Designing a minibinder against the HopJ type III effector protein

The target is the HopJ type III effector protein, or possibly one domain of it. The site is a group of helices and the loops between them, and the binder is a 65-residue miniprotein with two helices and a C-terminal tail facing it. All structures and binding effects here are computed estimates, untested by experiment.

Target sequence: MTLNKLTTITNLITQLRSTPDNIEFASVMQVISQFYTYTPTTFSNGLLLNAAGSNEGSCKIFYFAQLHELTELETLNLFGNFYRNDVLENPAGTDHGNIRNFILTGWSGVKFDGLALIRLS

Starting binder: MPNETPAERRERREKESREITKGMSREEKLDYQKFYLKLFGPEAQLDIIEAAEEAAAAGKPLPQV

A model of the two together, with the target as the first chain:
Amino acid sequence: MTLNKLTTITNLITQLRSTPDNIEFASVMQVISQFYTYTPTTFSNGLLLNAAGSNEGSCKIFYFAQLHELTELETLNLFGNFYRNDVLENPAGTDHGNIRNFILTGWSGVKFDGLALIRLS
Amino acid sequence: MPNETPAERRERREKESREITKGMSREEKLDYQKFYLKLFGPEAQLDIIEAAEEAAAAGKPLPQV
Repeated sequence: MTLNKLTTITNLITQLRSTPDNIEFASVMQVISQFYTYTPTTFSNGLLLNAAGSNEGSCKIFYFAQLHELTELETLNLFGNFYRNDVLENPAGTDHGNIRNFILTGWSGVKFDGLALIRLS
Repeated sequence: MPNETPAERRERREKESREITKGMSREEKLDYQKFYLKLFGPEAQLDIIEAAEEAAAAGKPLPQV
């Protein structure tokens, strides 16, 4: 059980760093739910304020990426096709505001009001 | 300066940006996205917030994660 948890997170990060185009958002959500307790948490991202319970995919991904000290590009790739297709293929779009704001201000713009993720093990 | 609504302006900008970035690599598209957001700075961030609020108020929220 414990070895599988470490292997699964390690495998995700290894894949993120070697073949990031293969990362799927649903797989990231599954890994996070398997290894962390999630608490809805208010966070800001540039000018965008996310109330606790809104935009939970972004909440989980940004907190997870911060815990693992991922680069901005690595963090973007955790959004999978929401980043690769919805955002990059429509640069002037207004959907997925958290992905778009993170492209602009990166880690300097992200601040959490509490602990969104706590490791289960 | 055409007599376009804010929604028509956003739609035009979306079309123009897709044409400009057609054929770019993913790295080049990310660089363009950063350039677009810097060029329109606070306006782009406010457009994102306003469009999301307008869509939610109409009962058709924009895709978000």

Binder helix 1 lies along the target loop that runs from N90 to H96. Helix 2 spans that loop and the target helices carrying L88, I103 and L104, while the tail reaches target F25, F79 and F82. All substitutions are in the binder, and the starting design is the current lead at the outset.

The first variant is R10→M/A51→R. R10 only grazes target T94, and A51 packs against it. The predicted consequence is preserved binding, so the lead stays. M10 brushes target A92 and T94, R51 still rests on T94, and binder E14 loses its hydrogen bond to target N90. The long arginine apparently finds little that alanine was missing.

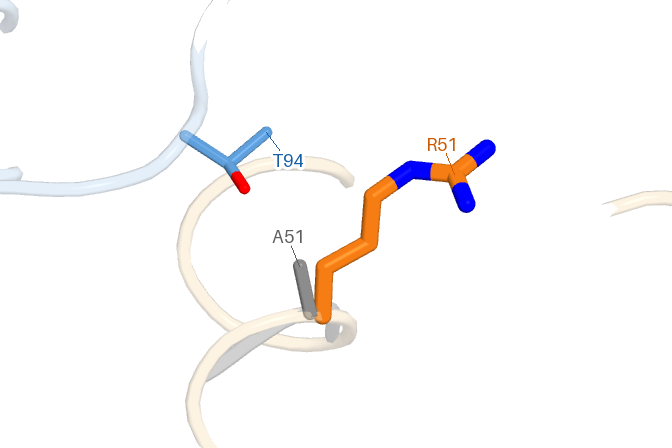
A51→R beside target T94, with the old side chain gray, the new one orange and target residues blue. The close-ups each come from a single predicted structure, whose polar contacts are dashed; the text goes by what most predictions agree on, which may be fewer bonds.

Next is T21→V/F35→G. T21 in helix 1 is just within reach of target P91, and F35 in helix 2 has no consistent target contact. This variant looks like a better binder in the model and becomes the current lead. V21 packs on target E89 and P91, and binder S17, R18 and K29 add packing along the same stretch. Trading a hydroxyl for a methyl plausibly suits the nonpolar proline ring. G35 makes no steady contact, but an indirect contribution cannot be excluded.

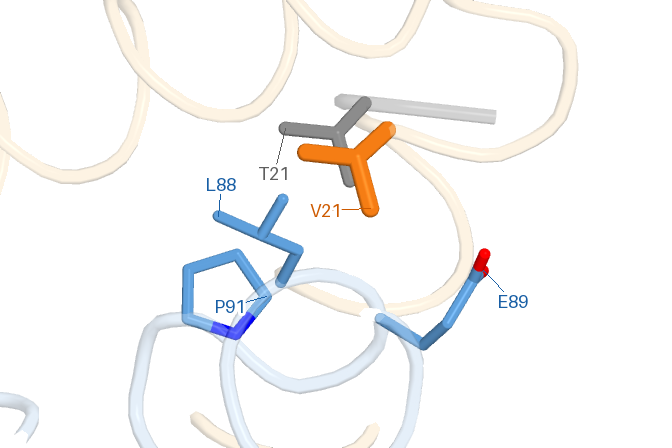
T21→V with target L88, E89 and P91.

In R13→E/K34→M, the old arginine skims target A92 and the lysine lies against target I103. Predicted affinity is left about as is, and neither substitution is kept. E13 and M34 repeat those contacts, which suggests that charge matters little at either position.

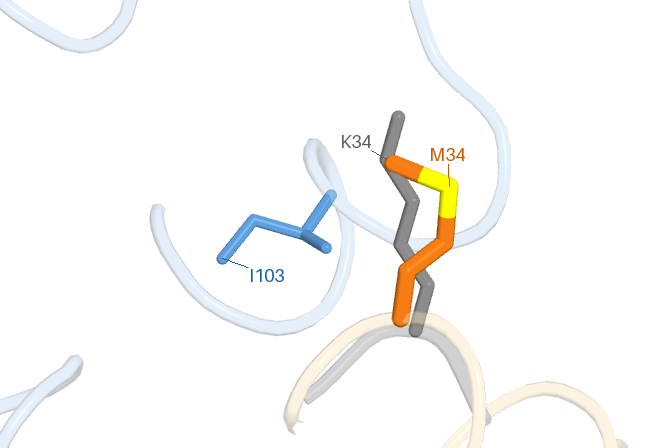
K34→M with target I103.

E14→D/K29→F/Y36→L/Q45→N touches both helices. E14 hydrogen-bonds to target N90, K29 forms a salt bridge with target E89, Y36 packs on target A92, and Q45 lies on target L47 and L104. All told, the variant is predicted to bind far more weakly and is dropped. The model cannot place it with confidence, so there are no new contacts to read. Shortening three side chains while removing a salt bridge may be too much at once.

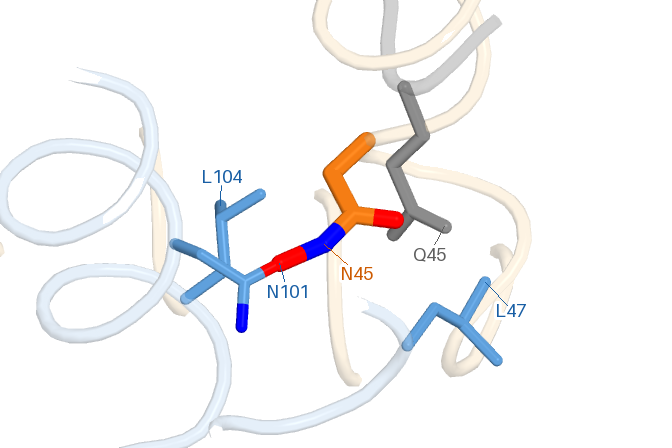
Q45→N with target L47, N101 and L104.

Then comes E14→K/R26→L/Q33→L/Q64→R. E14 bonds to target N90, and R26 pairs with target D21 while sitting near the like-charged target R84. Q33 and Q64 hydrogen-bond to the target backbone at P91 and G97, respectively. The computed consequence is strengthened binding, and all four go into the current lead. K14 packs on target N90 and G93, L26 on R84 and L88, and L33 on P91 and I103, while R64 hydrogen-bonds to target N55. The old polar bonds seem dispensable. Relieving the repulsion with R84 and offering leucines to nonpolar neighbors could both help, though their shares cannot be separated.

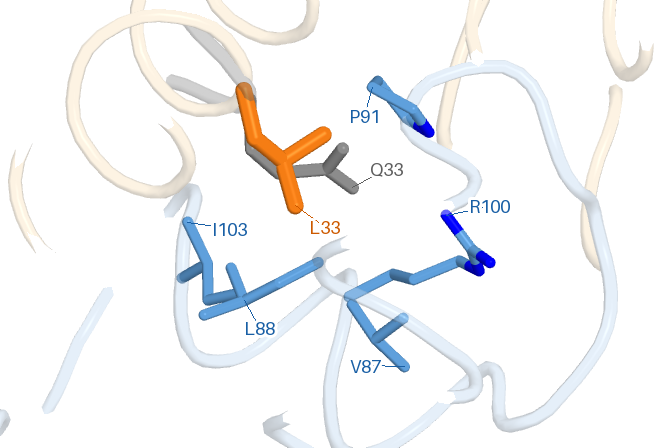
Q33→L with target V87, L88, P91, R100 and I103.

S17→I/L26→P replaces a serine that hydrogen-bonds to the backbone of target A92 and a leucine resting on target R84 and L88. It looks like a much worse binder than the current lead in the model, and is set aside. I17 still packs on target P91 and A92 but has no hydroxyl for the bond, and P26 hardly reaches L88. The lost bond and the lost packing are both plausible causes.

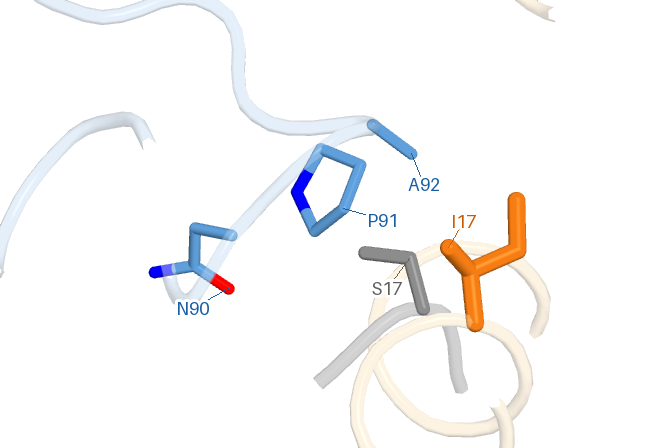
S17→I with target N90, P91 and A92.

In K14→A/L33→Y, the lysine starts on target N90 and G93, and the leucine on target P91 and I103. Predicted affinity improves greatly, making this the current lead. Y33 packs on target V87, P91, R100 and I103 and hydrogen-bonds to both R100 and the P91 backbone. Binder Q45 gains a hydrogen bond to target N101, while A14 only brushes the loop. Tyrosine is the likelier contributor, since its ring can cover nonpolar surface while its hydroxyl meets polar partners, but the two substitutions are not tested apart.

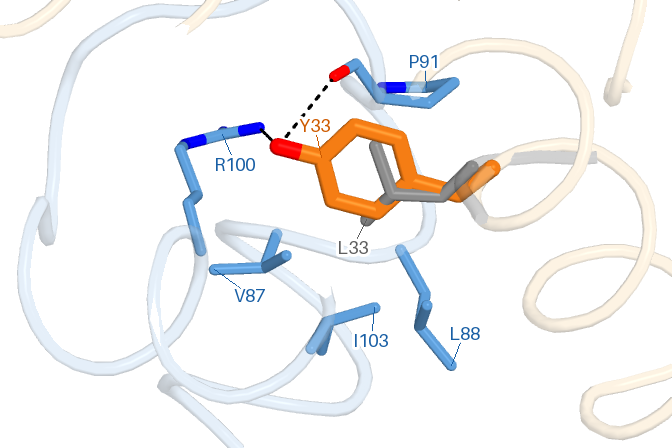
L33→Y with target V87, L88, P91, R100 and I103.

Y32→W/L62→Y enlarges a helix 2 residue on target P91 and a tail residue on target D95. All told, it is expected to bind no differently, and the lead stands. W32 remains on P91, and Y62 adds packing and a hydrogen bond to the backbone of target T94. Binder V21 and I49 each lose a contact, which may offset the additions.

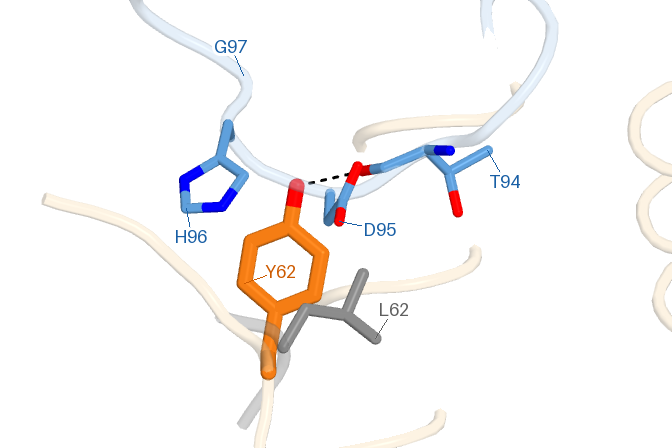
L62→Y with target T94, D95, H96 and G97.

With L26→F/Y36→L, the residues replaced pack on target R84 and A92, respectively. The predicted consequence is weakened binding, so the pair is discarded. F26 touches target R84 and L88, and L36 shifts to target P91. Binder L30 comes off target L88 and I103, and Y33 loses its backbone bond to target P91. Either size change could be nudging helix 2 out of place.

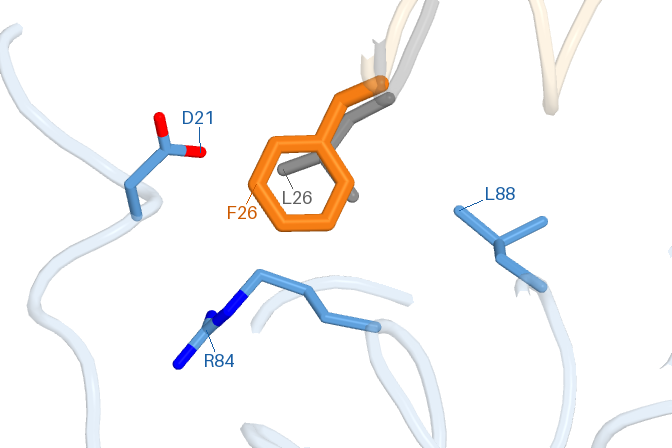
L26→F with target D21, R84 and L88.

L30→I/L37→M alters two leucines that share target I103, with L30 also on target L88 and L37 on target L104. In the model it looks like neither a better nor a worse binder, and the leucines stay. I30 keeps L88, M37 packs on target R100 and L104, and both leave I103. This patch seems to accept similar hydrophobic side chains with some reshuffling.

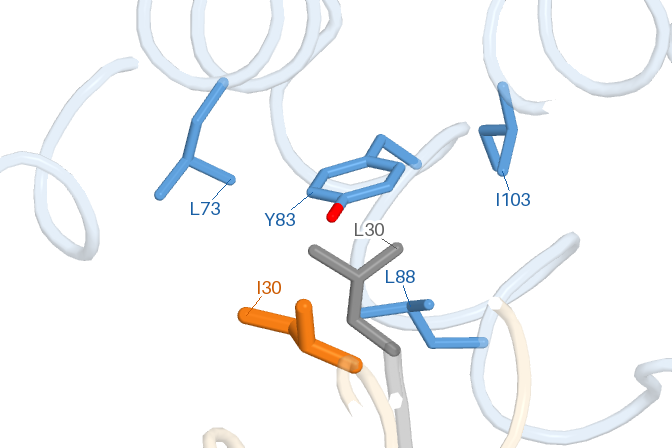
L30→I with target L73, Y83, L88 and I103.

Next is D47→F/P63→F. Binder D47 is barely in contact with target T94, whereas P63 packs on target D95 and shares a backbone hydrogen bond with target H96. Predicted affinity falls sharply, and the variant is dropped. F47 still only grazes T94, and F63 packs on H96 without the backbone bond. Binder S17 and R18 also lose their hydrogen bonds to the target loop. Proline's rigidity may be what holds the tail in position.

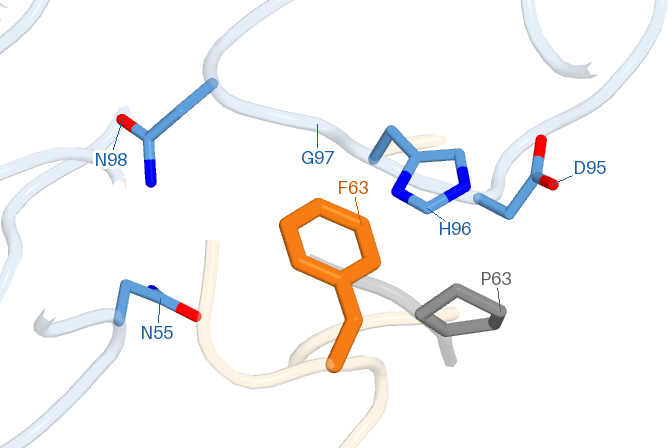
P63→F with target N55, D95, H96, G97 and N98, the old binder overlaid on the new pose.

Y33→R/Q45→A replaces the tyrosine bonded to target P91 and R100, and the glutamine that bonds to target N101 and packs on L47 and L104. All told, it is predicted to bind much more weakly and is not kept. R33 hydrogen-bonds to target Y83 and packs on target L88 and I103, abandoning P91 and R100. A45 scarcely reaches its old partners. The new arginine contacts apparently cannot make up for what both positions give up.

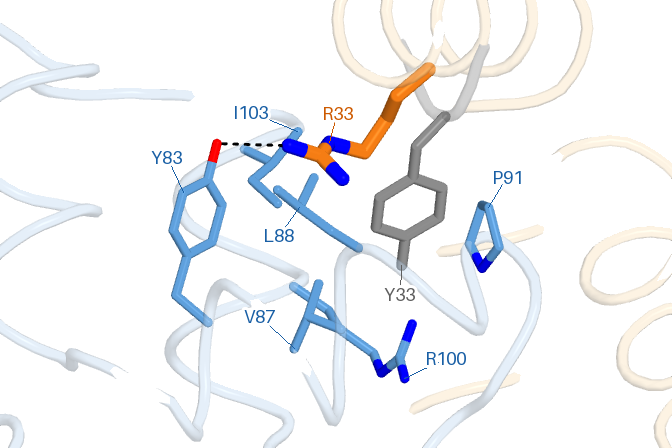
Y33→R with target Y83, V87, L88, P91, R100 and I103.

A14→L/R64→F changes two lightly engaged residues, A14 near target N90, A92 and G93, and R64 near target N55 and H96. The computed consequence is greatly weakened binding, so the lead is unchanged. L14 packs on N90 and F64 on N55, but binder Y33 and Q45 lose their bonds to target P91 and N101. Greasy groups may be a poor match for these asparagines, though the local contacts do not explain so large a loss.

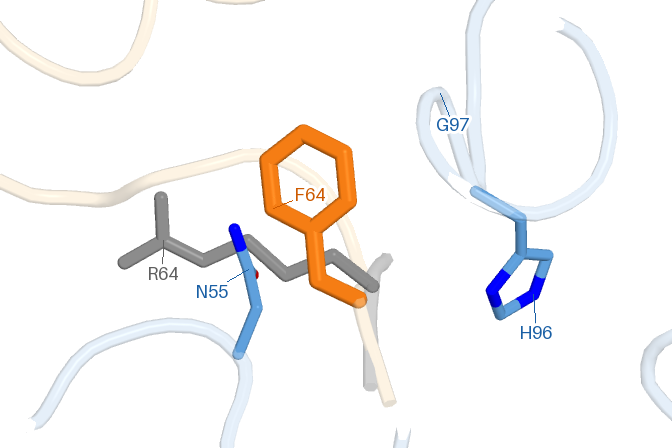
R64→F with target N55, H96 and G97.

In Y36→N/L37→M, the tyrosine begins on target A92 and the leucine on target I103 and L104. The model makes it look like a worse binder than the current lead, and it is left behind. N36 has no lasting contact, M37 keeps only L104, and the same Y33 and Q45 bonds disappear. Since M37 is tolerated alongside I30, the likelier problem is that asparagine is too short to reach the target loop.

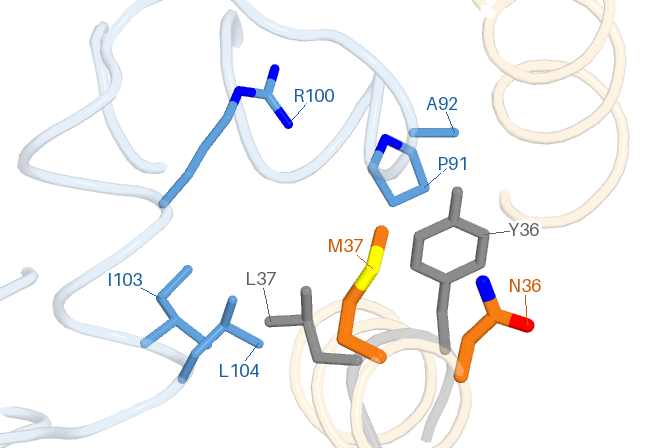
Y36→N/L37→M with target P91, A92, R100, I103 and L104.

Then comes S17→Q/L37→R/I48→A/V65→I. S17 bonds to the backbone of target A92, L37 covers target I103 and L104, binder I48 lies on target T94 and R100, and V65 sits among target F25, F79 and F82. Modeled affinity drops steeply, and none is carried forward. Q17 loses the bond and A48 loses R100. R37 bonds to the backbone of target P91, but brings a positive charge close to R100. I65 adds contacts with target H96 and I99, so I suspect the other three more, though this variant cannot settle it.

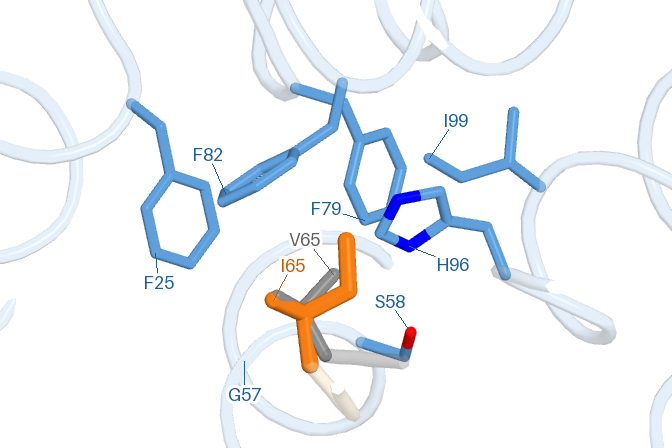
V65→I with target F25, G57, S58, F79, F82, H96 and I99.

R13→Q/V65→A pairs the arginine that skims target A92 with the valine in the phenylalanine cluster, whose backbone also bonds to target S58. All told, it is expected to bind far more weakly and is discarded. Q13 still just skims A92. A65 touches target F79, F82 and I99 but loses F25 and the S58 bond, and binder S17 and Y33 lose their bonds to the target backbone. Position 13 tolerates glutamate in an earlier variant, so an underfilled pocket at 65 is the more plausible cause.

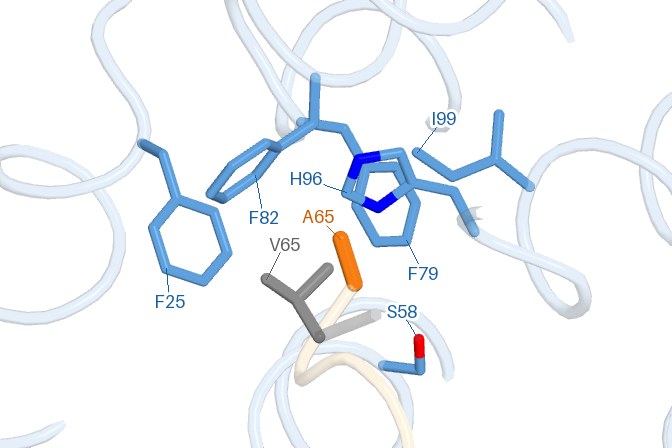
V65→A with target F25, S58, F79, F82, H96 and I99.

L26→H/P63→E replaces the leucine on target R84 and the proline that meets target D95 and H96. The predicted consequence is much weaker binding, and the lead stays. H26 hydrogen-bonds to target Y83 and packs on target L88. E63 loses the backbone bond and hardly touches either partner, while binder L62 comes off D95. A more flexible, acidic residue beside that aspartate could loosen the tail, although H26 may share the blame.

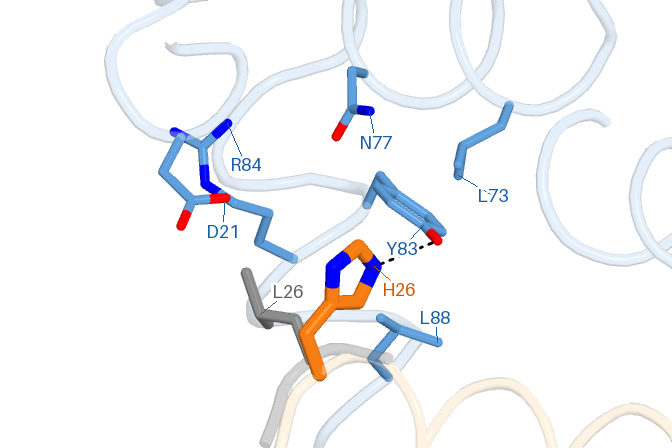
L26→H with target D21, L73, N77, Y83, R84 and L88.

The best design overall is the lead established by K14→A/L33→Y. It differs from the start by E14→A/T21→V/R26→L/Q33→Y/F35→G/Q64→R, has a confidently modeled interface, and is predicted to bind far better.

Final binder: MPNETPAERRERRAKESREIVKGMSLEEKLDYYKGYLKLFGPEAQLDIIEAAEEAAAAGKPLPRV

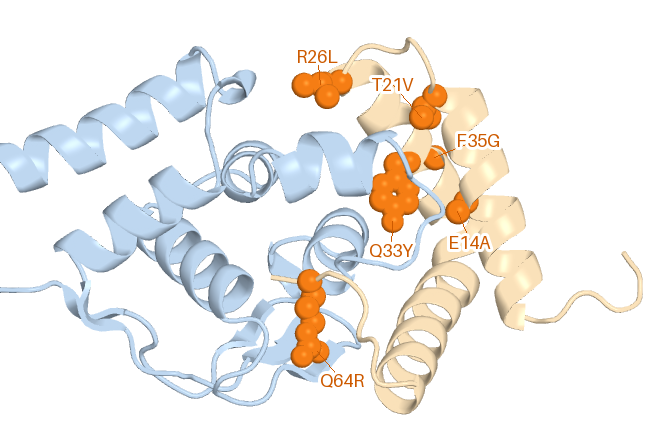
The final complex, with the target pale blue, the binder pale orange and side chains that differ from the start as orange spheres.

The predictions favor a binder that closely follows the target loop around P91 and A92. Binder position 33 is best served by tyrosine, which combines broad packing with hydrogen bonds to target P91 and R100. Around it, the favored design has serine at 17 for the target backbone, valine at 21 against P91, and tyrosine at 36 against A92. Leucine at 26 and medium-sized hydrophobic residues at 30 and 37 cover target R84, L88, I103 and L104, and glutamine at 45 reaches target N101. In the tail, the predictions favor proline at 63 for backbone pairing with target H96, and a branched hydrophobic residue such as valine at 65 among the target's phenylalanines.

They disfavor shrinking binder residues 36, 45 or 65, replacing S17 or P63, putting positive charge near target R100, and adding greasy bulk at 14 and 64 together. Because every variant combines substitutions, these single-position lessons remain inferences. Extra contacts at the rim bring little predicted benefit, especially when they come at the expense of the central hydrogen bonds.